# Substitutions in a nanobody against D-fructose-6-phosphate amidotransferase

The target was D-fructose-6-phosphate amidotransferase from Chloroflexota.

Target sequence: MSAYVVANVSINDPESYKSYSSQVPDTIAMYGGKFLVRGGGSKVLEGEWEPARTVIIEFPDMDSLNNWYYSKEYQAIIGIRETAATSNVFVVEGV

Starting nanobody, numbered sequentially: EVQLVESGGGLVQPGGSLRLSCAASGGTSSSYFMGWFRQAPGKEREFVAAIETRSGYTAYADSVKGRFTISADNSKNTAYLQMNSLKPEDTAVYYCAKRSRGGKLDWGQGTLVTVSS

Backbone model:
């Protein structure tokens, strides 16, 4: 079953974040990932959500997602996101 | 500044077991994970297992699920990889890795695991 990374990102340092964001597509492609949502407009319908940049990435399965997340390629750049932004990131299986 | 020392590699027959250890020293102890990667001759270094030190969450490459178990002793700054039911395709140099929040991966020197009859 497909697996999804869901992230809400509050960018604190846009220049540094851009350097991270520009490198992500190549890392996810190596593991069969693709963006479904990449900072598109959003609207809160219910609940206590802060508006933030939303990213959703689809992978063929949870194993591919884990191989990407813990890959040397992604782990080489994740630190840039951690210093440039405040993020909430979780993973979920699809149907 | 962070130093990682792997141990426990060696020669083992198929079906055998080994336990790898990785002792970390130096650096900060803020949010991080520890993990194991491996590199077979002529291949890229690939992910094997990881443990998130804050949550205890573990993740495994599909090829090792059910056979390998990662654990950590945070008081000793040490991660362990219990490798059971070893196969010839598990032959590789195994590298410990650690990342602190905001940083890049730090790597150990590697420990060779050879699985052959």

Every structure and change in binding described here was predicted, and none was measured.

## Trial 1: Phe33→Met + Ala59→Asp + Arg101→Lys

The starting nanobody was the first template, the best design so far. Its Phe33 lay against target Tyr70 and Gln75, Ala59 against target Asn66 and Tyr70, and Arg101 hydrogen-bonded to the backbone of target Glu82.

The calculation strongly disfavored the variant and gave it no reliable pose. Burying aspartate's charge beside an aromatic ring may have been costly.

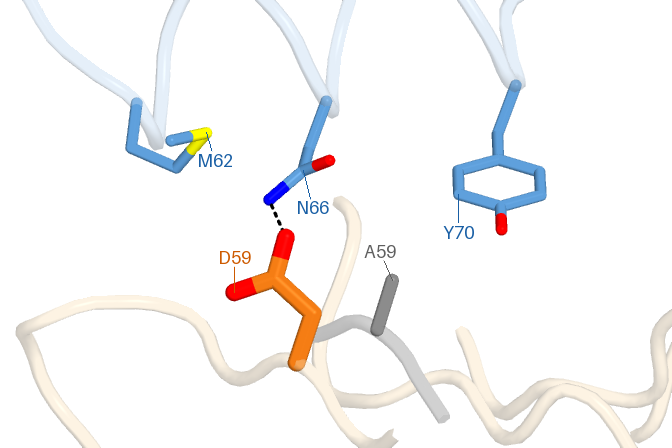
Ala59→Asp, with the old side chain in gray, the new in orange, and target Met62, Asn66 and Tyr70 in blue. Here and below, any dashes link polar atoms that lie close in one sampled model; some don't hold up in repeat predictions, and the text doesn't count them.

## Trial 2: Tyr32→Asp + Gly102→Ser

Tyr32 in CDR1 had no steady target contact, while the backbone of Gly102 in CDR3 hydrogen-bonded to target Glu82.

The pair was expected to hurt greatly, and no dependable complex emerged. Glycine allows backbone angles that other residues resist, so serine may have distorted the loop.

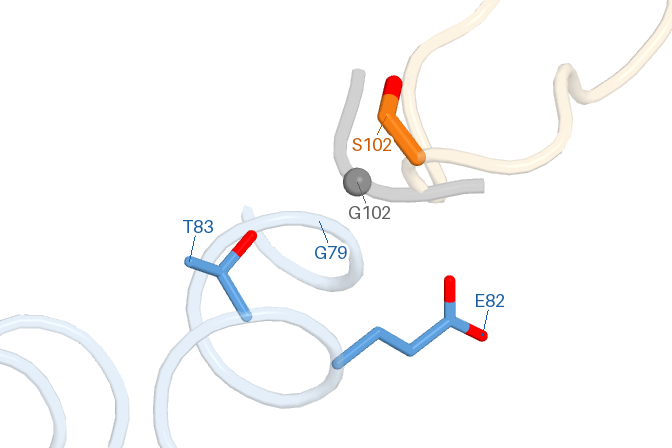
Gly102→Ser with target Gly79, Glu82 and Thr83.

## Trial 3: Tyr57→Leu + Arg99→Asn

Tyr57 in CDR2 only grazed target Asn66 and Tyr70. Arg99 hydrogen-bonded to target Gln75, rested on target Ile78 and formed a salt bridge with target Glu82.

This variant was heavily disfavored by the calculation, with its placement uncertain. Short, neutral asparagine probably could not replace arginine's reach and charge.

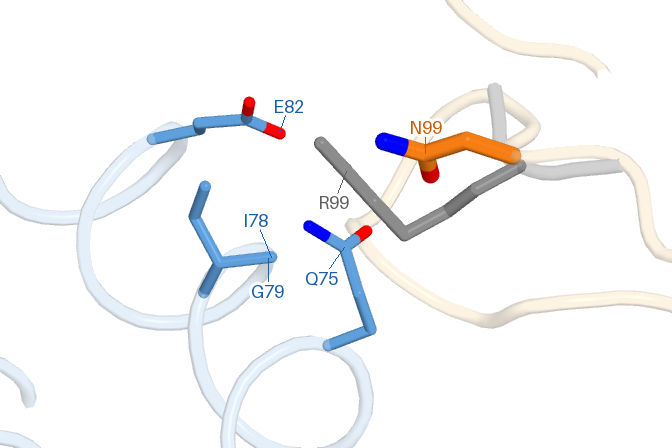
Arg99→Asn, overlaid on the template's pose, with target Gln75, Ile78 and Glu82.

## Trial 4: Ala50→Ile + Gly102→Tyr + Leu105→His

Ala50 sat against target Tyr70, Gly102 bonded to target Glu82, and Leu105 leaned on target Lys72 and Gln75.

Together the substitutions were expected to hurt badly. No trustworthy pose remained, but bulky side chains at two small contact positions plausibly crowded the interface.

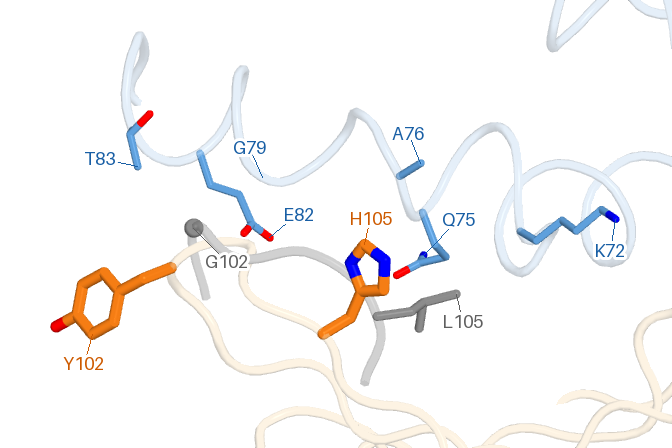
Leu105→His and Gly102→Tyr, overlaid on the template's pose, with target Lys72, Gln75 and Glu82.

## Trial 5: Arg99→Trp + Arg101→Gln + Gly103→Gln

Both arginines engaged target Glu82, whereas Gly103 brushed target Gln75 and Gly79.

The calculation disfavored this set by a wide margin and could not place it reliably. Removing two positive charges beside an acidic residue was a likely cause.

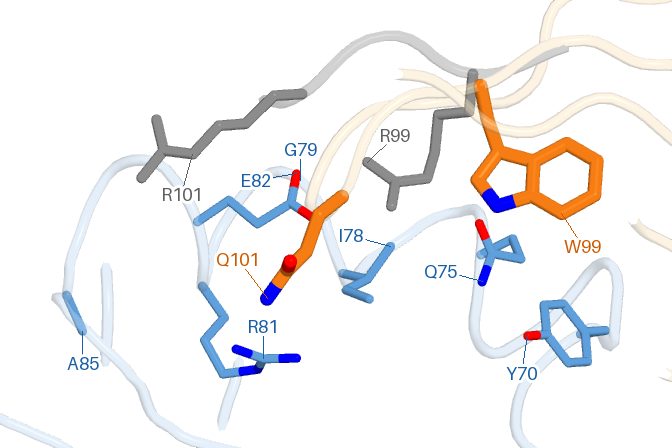
Arg99→Trp and Arg101→Gln, overlaid on the template's pose, with target Gln75, Ile78 and Glu82.

## Trial 6: Ala50→Thr + Arg101→Gln

The methyl group of Ala50 met target Tyr70, and Arg101 lay along target Glu82.

These changes were expected to hurt considerably, leaving the binding mode unresolved. Branched threonine may have fitted poorly against the ring, or neutral glutamine may have weakened the attraction to the glutamate.

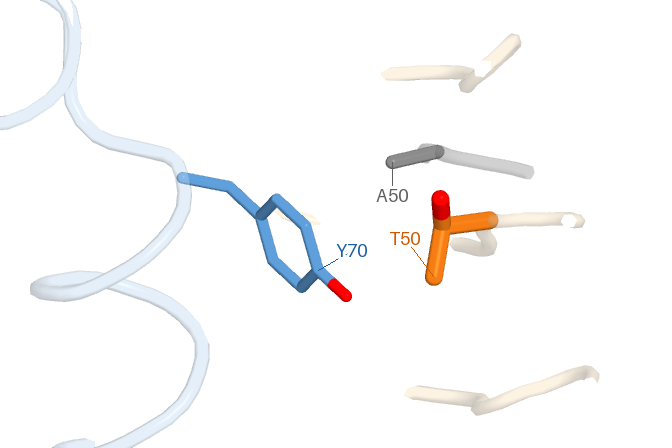
Ala50→Thr with target Tyr70.

## Trial 7: Gly102→Asp + Lys104→Gln

Gly102 supplied a backbone hydrogen bond to target Glu82, and Lys104 lightly touched target Gln75 and Ala76.

The pair was sharply disfavored by the calculation, without a credible pose. Adding an acid and removing a base probably made CDR3 a poorer partner for the target's glutamate.

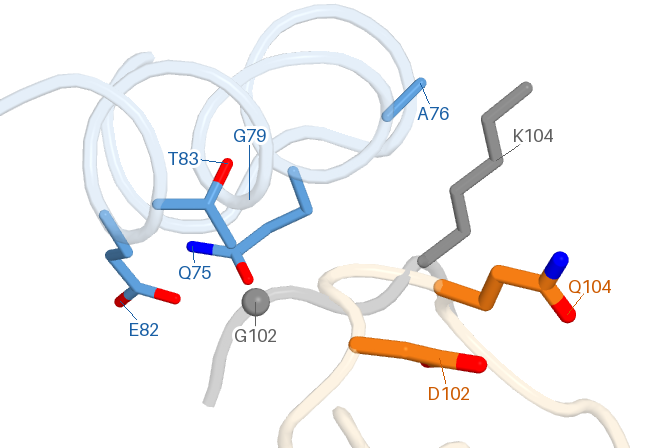
Gly102→Asp and Lys104→Gln, overlaid on the template's pose, with target Gln75, Ala76 and Glu82.

## Trial 8: Tyr57→Phe + Arg101→Lys

Tyr57 skimmed target Asn66 and Tyr70, while Arg101 bonded to the backbone of target Glu82.

Although conservative, the substitutions were expected to hurt severely, and the complex was poorly defined. Lysine keeps the charge but lacks arginine's flat, hydrogen-bonding guanidinium group, so charge alone may not have sufficed.

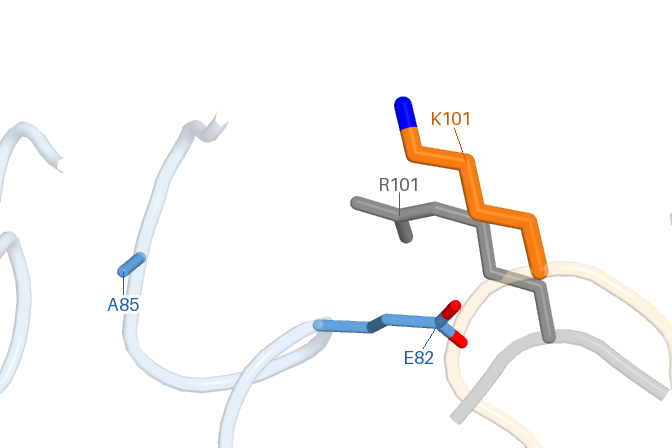
Arg101→Lys with target Glu82 and Ala85.

## Trial 9: Tyr57→Trp + Gly103→Asn

Both positions made only glancing contacts, Tyr57 with target Asn66 and Tyr70, and Gly103 with target Gln75 and Gly79.

The calculation strongly disfavored the variant and found no convincing pose. Such marginal contacts did not explain so large an effect.

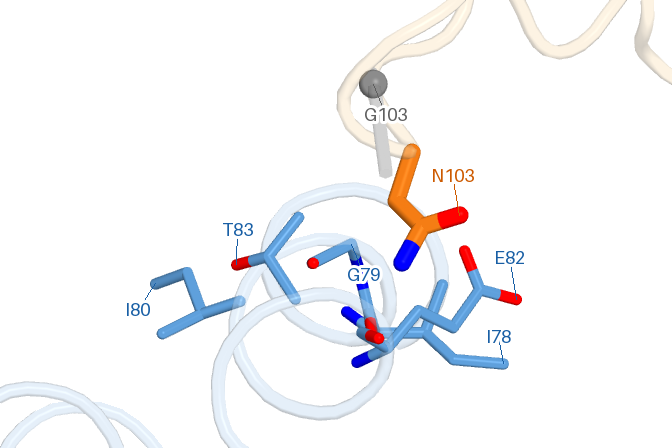
Gly103→Asn, overlaid on the template's pose, with target Gly79, Glu82 and Thr83.

## Trial 10: Ala50→Val + Glu52→Lys + Gly103→Val

Ala50 touched target Tyr70, Glu52 hydrogen-bonded to the same tyrosine, and Gly103 sat at the interface's edge.

This combination was expected to hurt a great deal and could not be positioned with confidence. Lysine cannot accept a hydrogen bond as glutamate does, and valine may have crowded the ring.

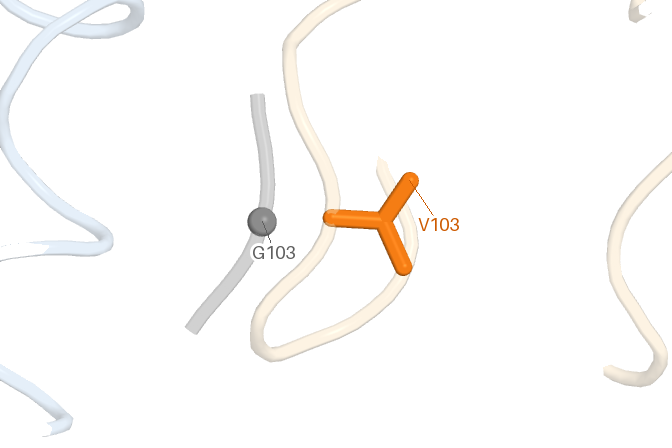
Gly103→Val, with no target residue near enough to draw.

## Trial 11: Phe33→Met + Ser100→Asp

The template was still the starting nanobody, where Phe33 contacted target Tyr70 and Gln75, and Ser100 just reached target Glu82.

The calculation strongly favored the pair, and this variant became the template. Met33 kept both contacts, Asp100 stayed peripheral, and binder Arg101 gained a salt bridge with target Glu82. Flexible methionine may have fitted better, or aspartate may have oriented the neighboring arginine, but neither effect was isolated. Phe33→Met had also appeared in trial 1, suggesting that its companions caused that loss.

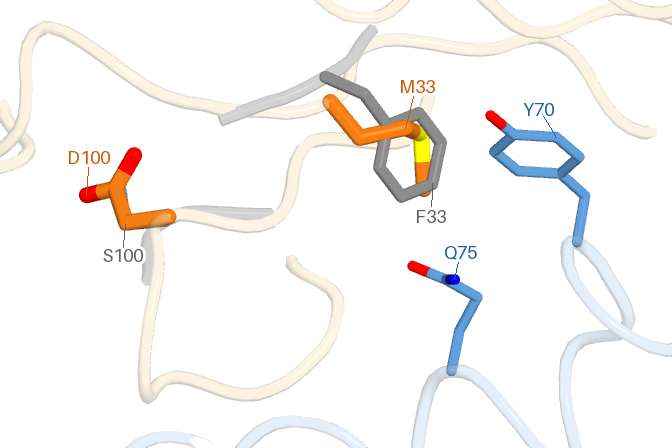
Phe33→Met and Ser100→Asp with target Tyr70 and Gln75.

## Trial 12: Tyr32→Arg + Tyr57→Ser + Gly103→Arg

In the new template, neither tyrosine contacted the target steadily, and Gly103 grazed target Gly79 and Glu82.

The set was expected to help greatly, and all three substitutions were carried forward. Arg32 brushed target Glu82, Arg103 brushed target Gln75 and Gly79, and Ser57 made no lasting contact.

Elsewhere, binder Phe37 traded target Lys72 for Tyr70. Binder Asp62 gained a backbone hydrogen bond with target Asp63, and binder Arg101 regained its bond to the backbone of target Glu82. Binder Met33 lost target Gln75, and binder Glu44 lost its salt bridge to target Lys72. The added positive charge may have suited this acidic region, though the arginines' faint contacts explained little.

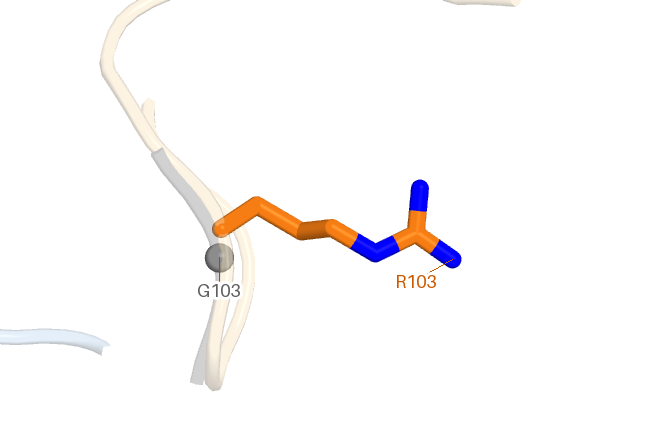
Gly103→Arg, with no target residue within drawing range.

## Trial 13: Arg32→Asp + Lys104→Gly

Arg32 lay at the fringe of target Glu82, and Lys104 now rested on target Ala76.

Against the updated template, the pair was heavily disfavored by the calculation. Asp32 put a negative charge near target Glu82, and Gly104 only skimmed target Gln75. Repulsion and lost packing probably both contributed.

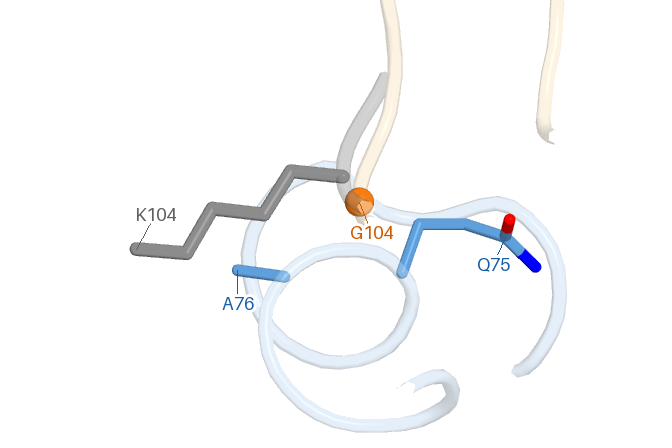
Lys104→Gly with target Gln75 and Ala76.

## Trial 14: Arg32→Gln + Glu52→Ser

Arg32 just reached target Glu82, while Glu52 pressed against target Tyr70 and hydrogen-bonded to it.

The changes were expected to hurt substantially. Gln32 still grazed the glutamate, but Ser52 lost the hydrogen bond and most of the tyrosine contact. The pose shifted, separating binder Phe37 from target Tyr70 and breaking binder Asp62's backbone bond with target Asp63. Serine was probably too short, and the charge lost at position 32 may also have mattered.

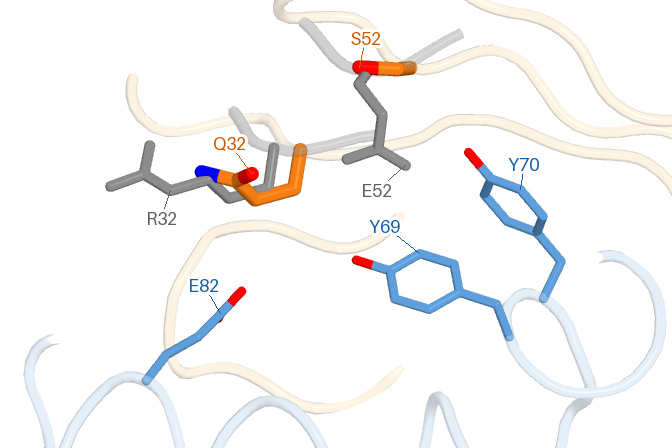
Glu52→Ser and Arg32→Gln with target Tyr69, Tyr70 and Glu82.

## Trial 15: Arg32→Tyr + Gly102→Pro + Leu105→Phe

Arg32 bordered target Glu82, Gly102 bonded to that residue through its backbone, and Leu105 lay against target Gln75.

The calculation disfavored the trio by a large margin, yielding no reliable complex. Proline lacks a backbone amide hydrogen, so it likely removed the bond to the glutamate.

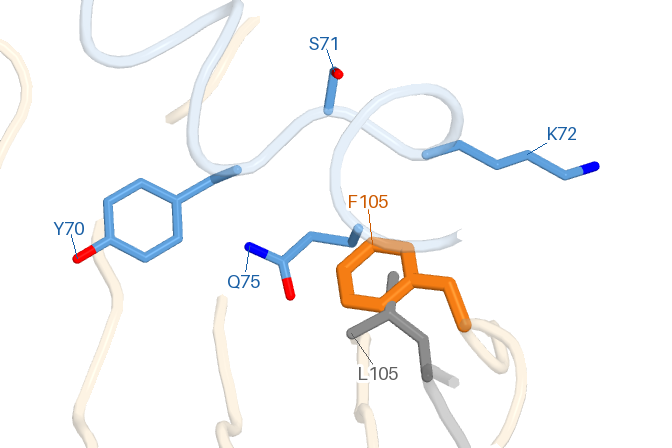
Leu105→Phe with target Tyr70, Lys72 and Gln75.

## Trial 16: Asp100→Leu + Leu105→Arg

Asp100 made slight contact with target Glu82, and Leu105 sat on target Gln75.

This pair was expected to hurt badly, and its pose was uncertain. Arginine may have been repelled by target Lys72, or losing the aspartate may have unsettled CDR3.

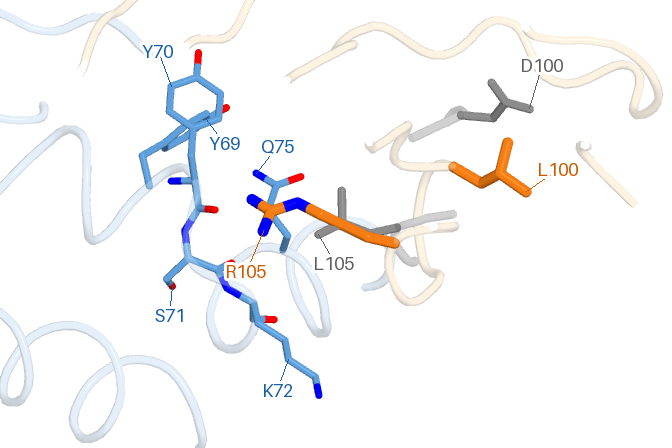
Leu105→Arg and Asp100→Leu, overlaid on the template's pose, with target Tyr70, Lys72 and Gln75.

## Tyr32→Arg + Phe33→Met + Tyr57→Ser + Ser100→Asp + Gly103→Arg

The best design came from trial 12 and included the substitutions of trial 11. The calculation strongly favored it over the start and gave it a confident interface.

Final sequence: EVQLVESGGGLVQPGGSLRLSCAASGGTSSSRMMGWFRQAPGKEREFVAAIETRSGSTAYADSVKGRFTISADNSKNTAYLQMNSLKPEDTAVYYCAKRDRGRKLDWGQGTLVTVSS

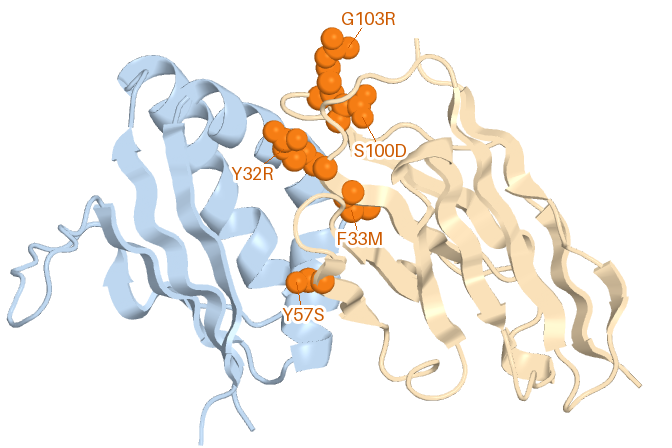
The final complex, with the target pale blue, the binder pale orange and the substituted side chains as orange spheres.

## What the predictions favored

The predictions favored a binder that held two spots on the target's helices. Target Tyr70 was surrounded by the binder's hydrophobic Met33, Phe37 and Phe47, its small Ala50 and Ala59, and the hydrogen-bonding Glu52. Target Glu82 was held by CDR3, through long, positive arginines at 99 and 101 and the backbone of Gly102. Between these spots, binder Arg99 reached target Gln75 and Ile78, Lys104 met target Ala76, and Leu105 covered target Gln75. At the rim, the favored design carried arginines at binder positions 32 and 103.

The calculation disfavored variants that enlarged binder Ala50 or Gly102, replaced Glu52, Arg99, Arg101, Lys104 or Leu105, or put an acid at 32, 59 or 102. An acid at 100 was accommodated, so the location of a charge seemed to matter. Because every trial combined substitutions, these preferences remained inferences about the individual positions.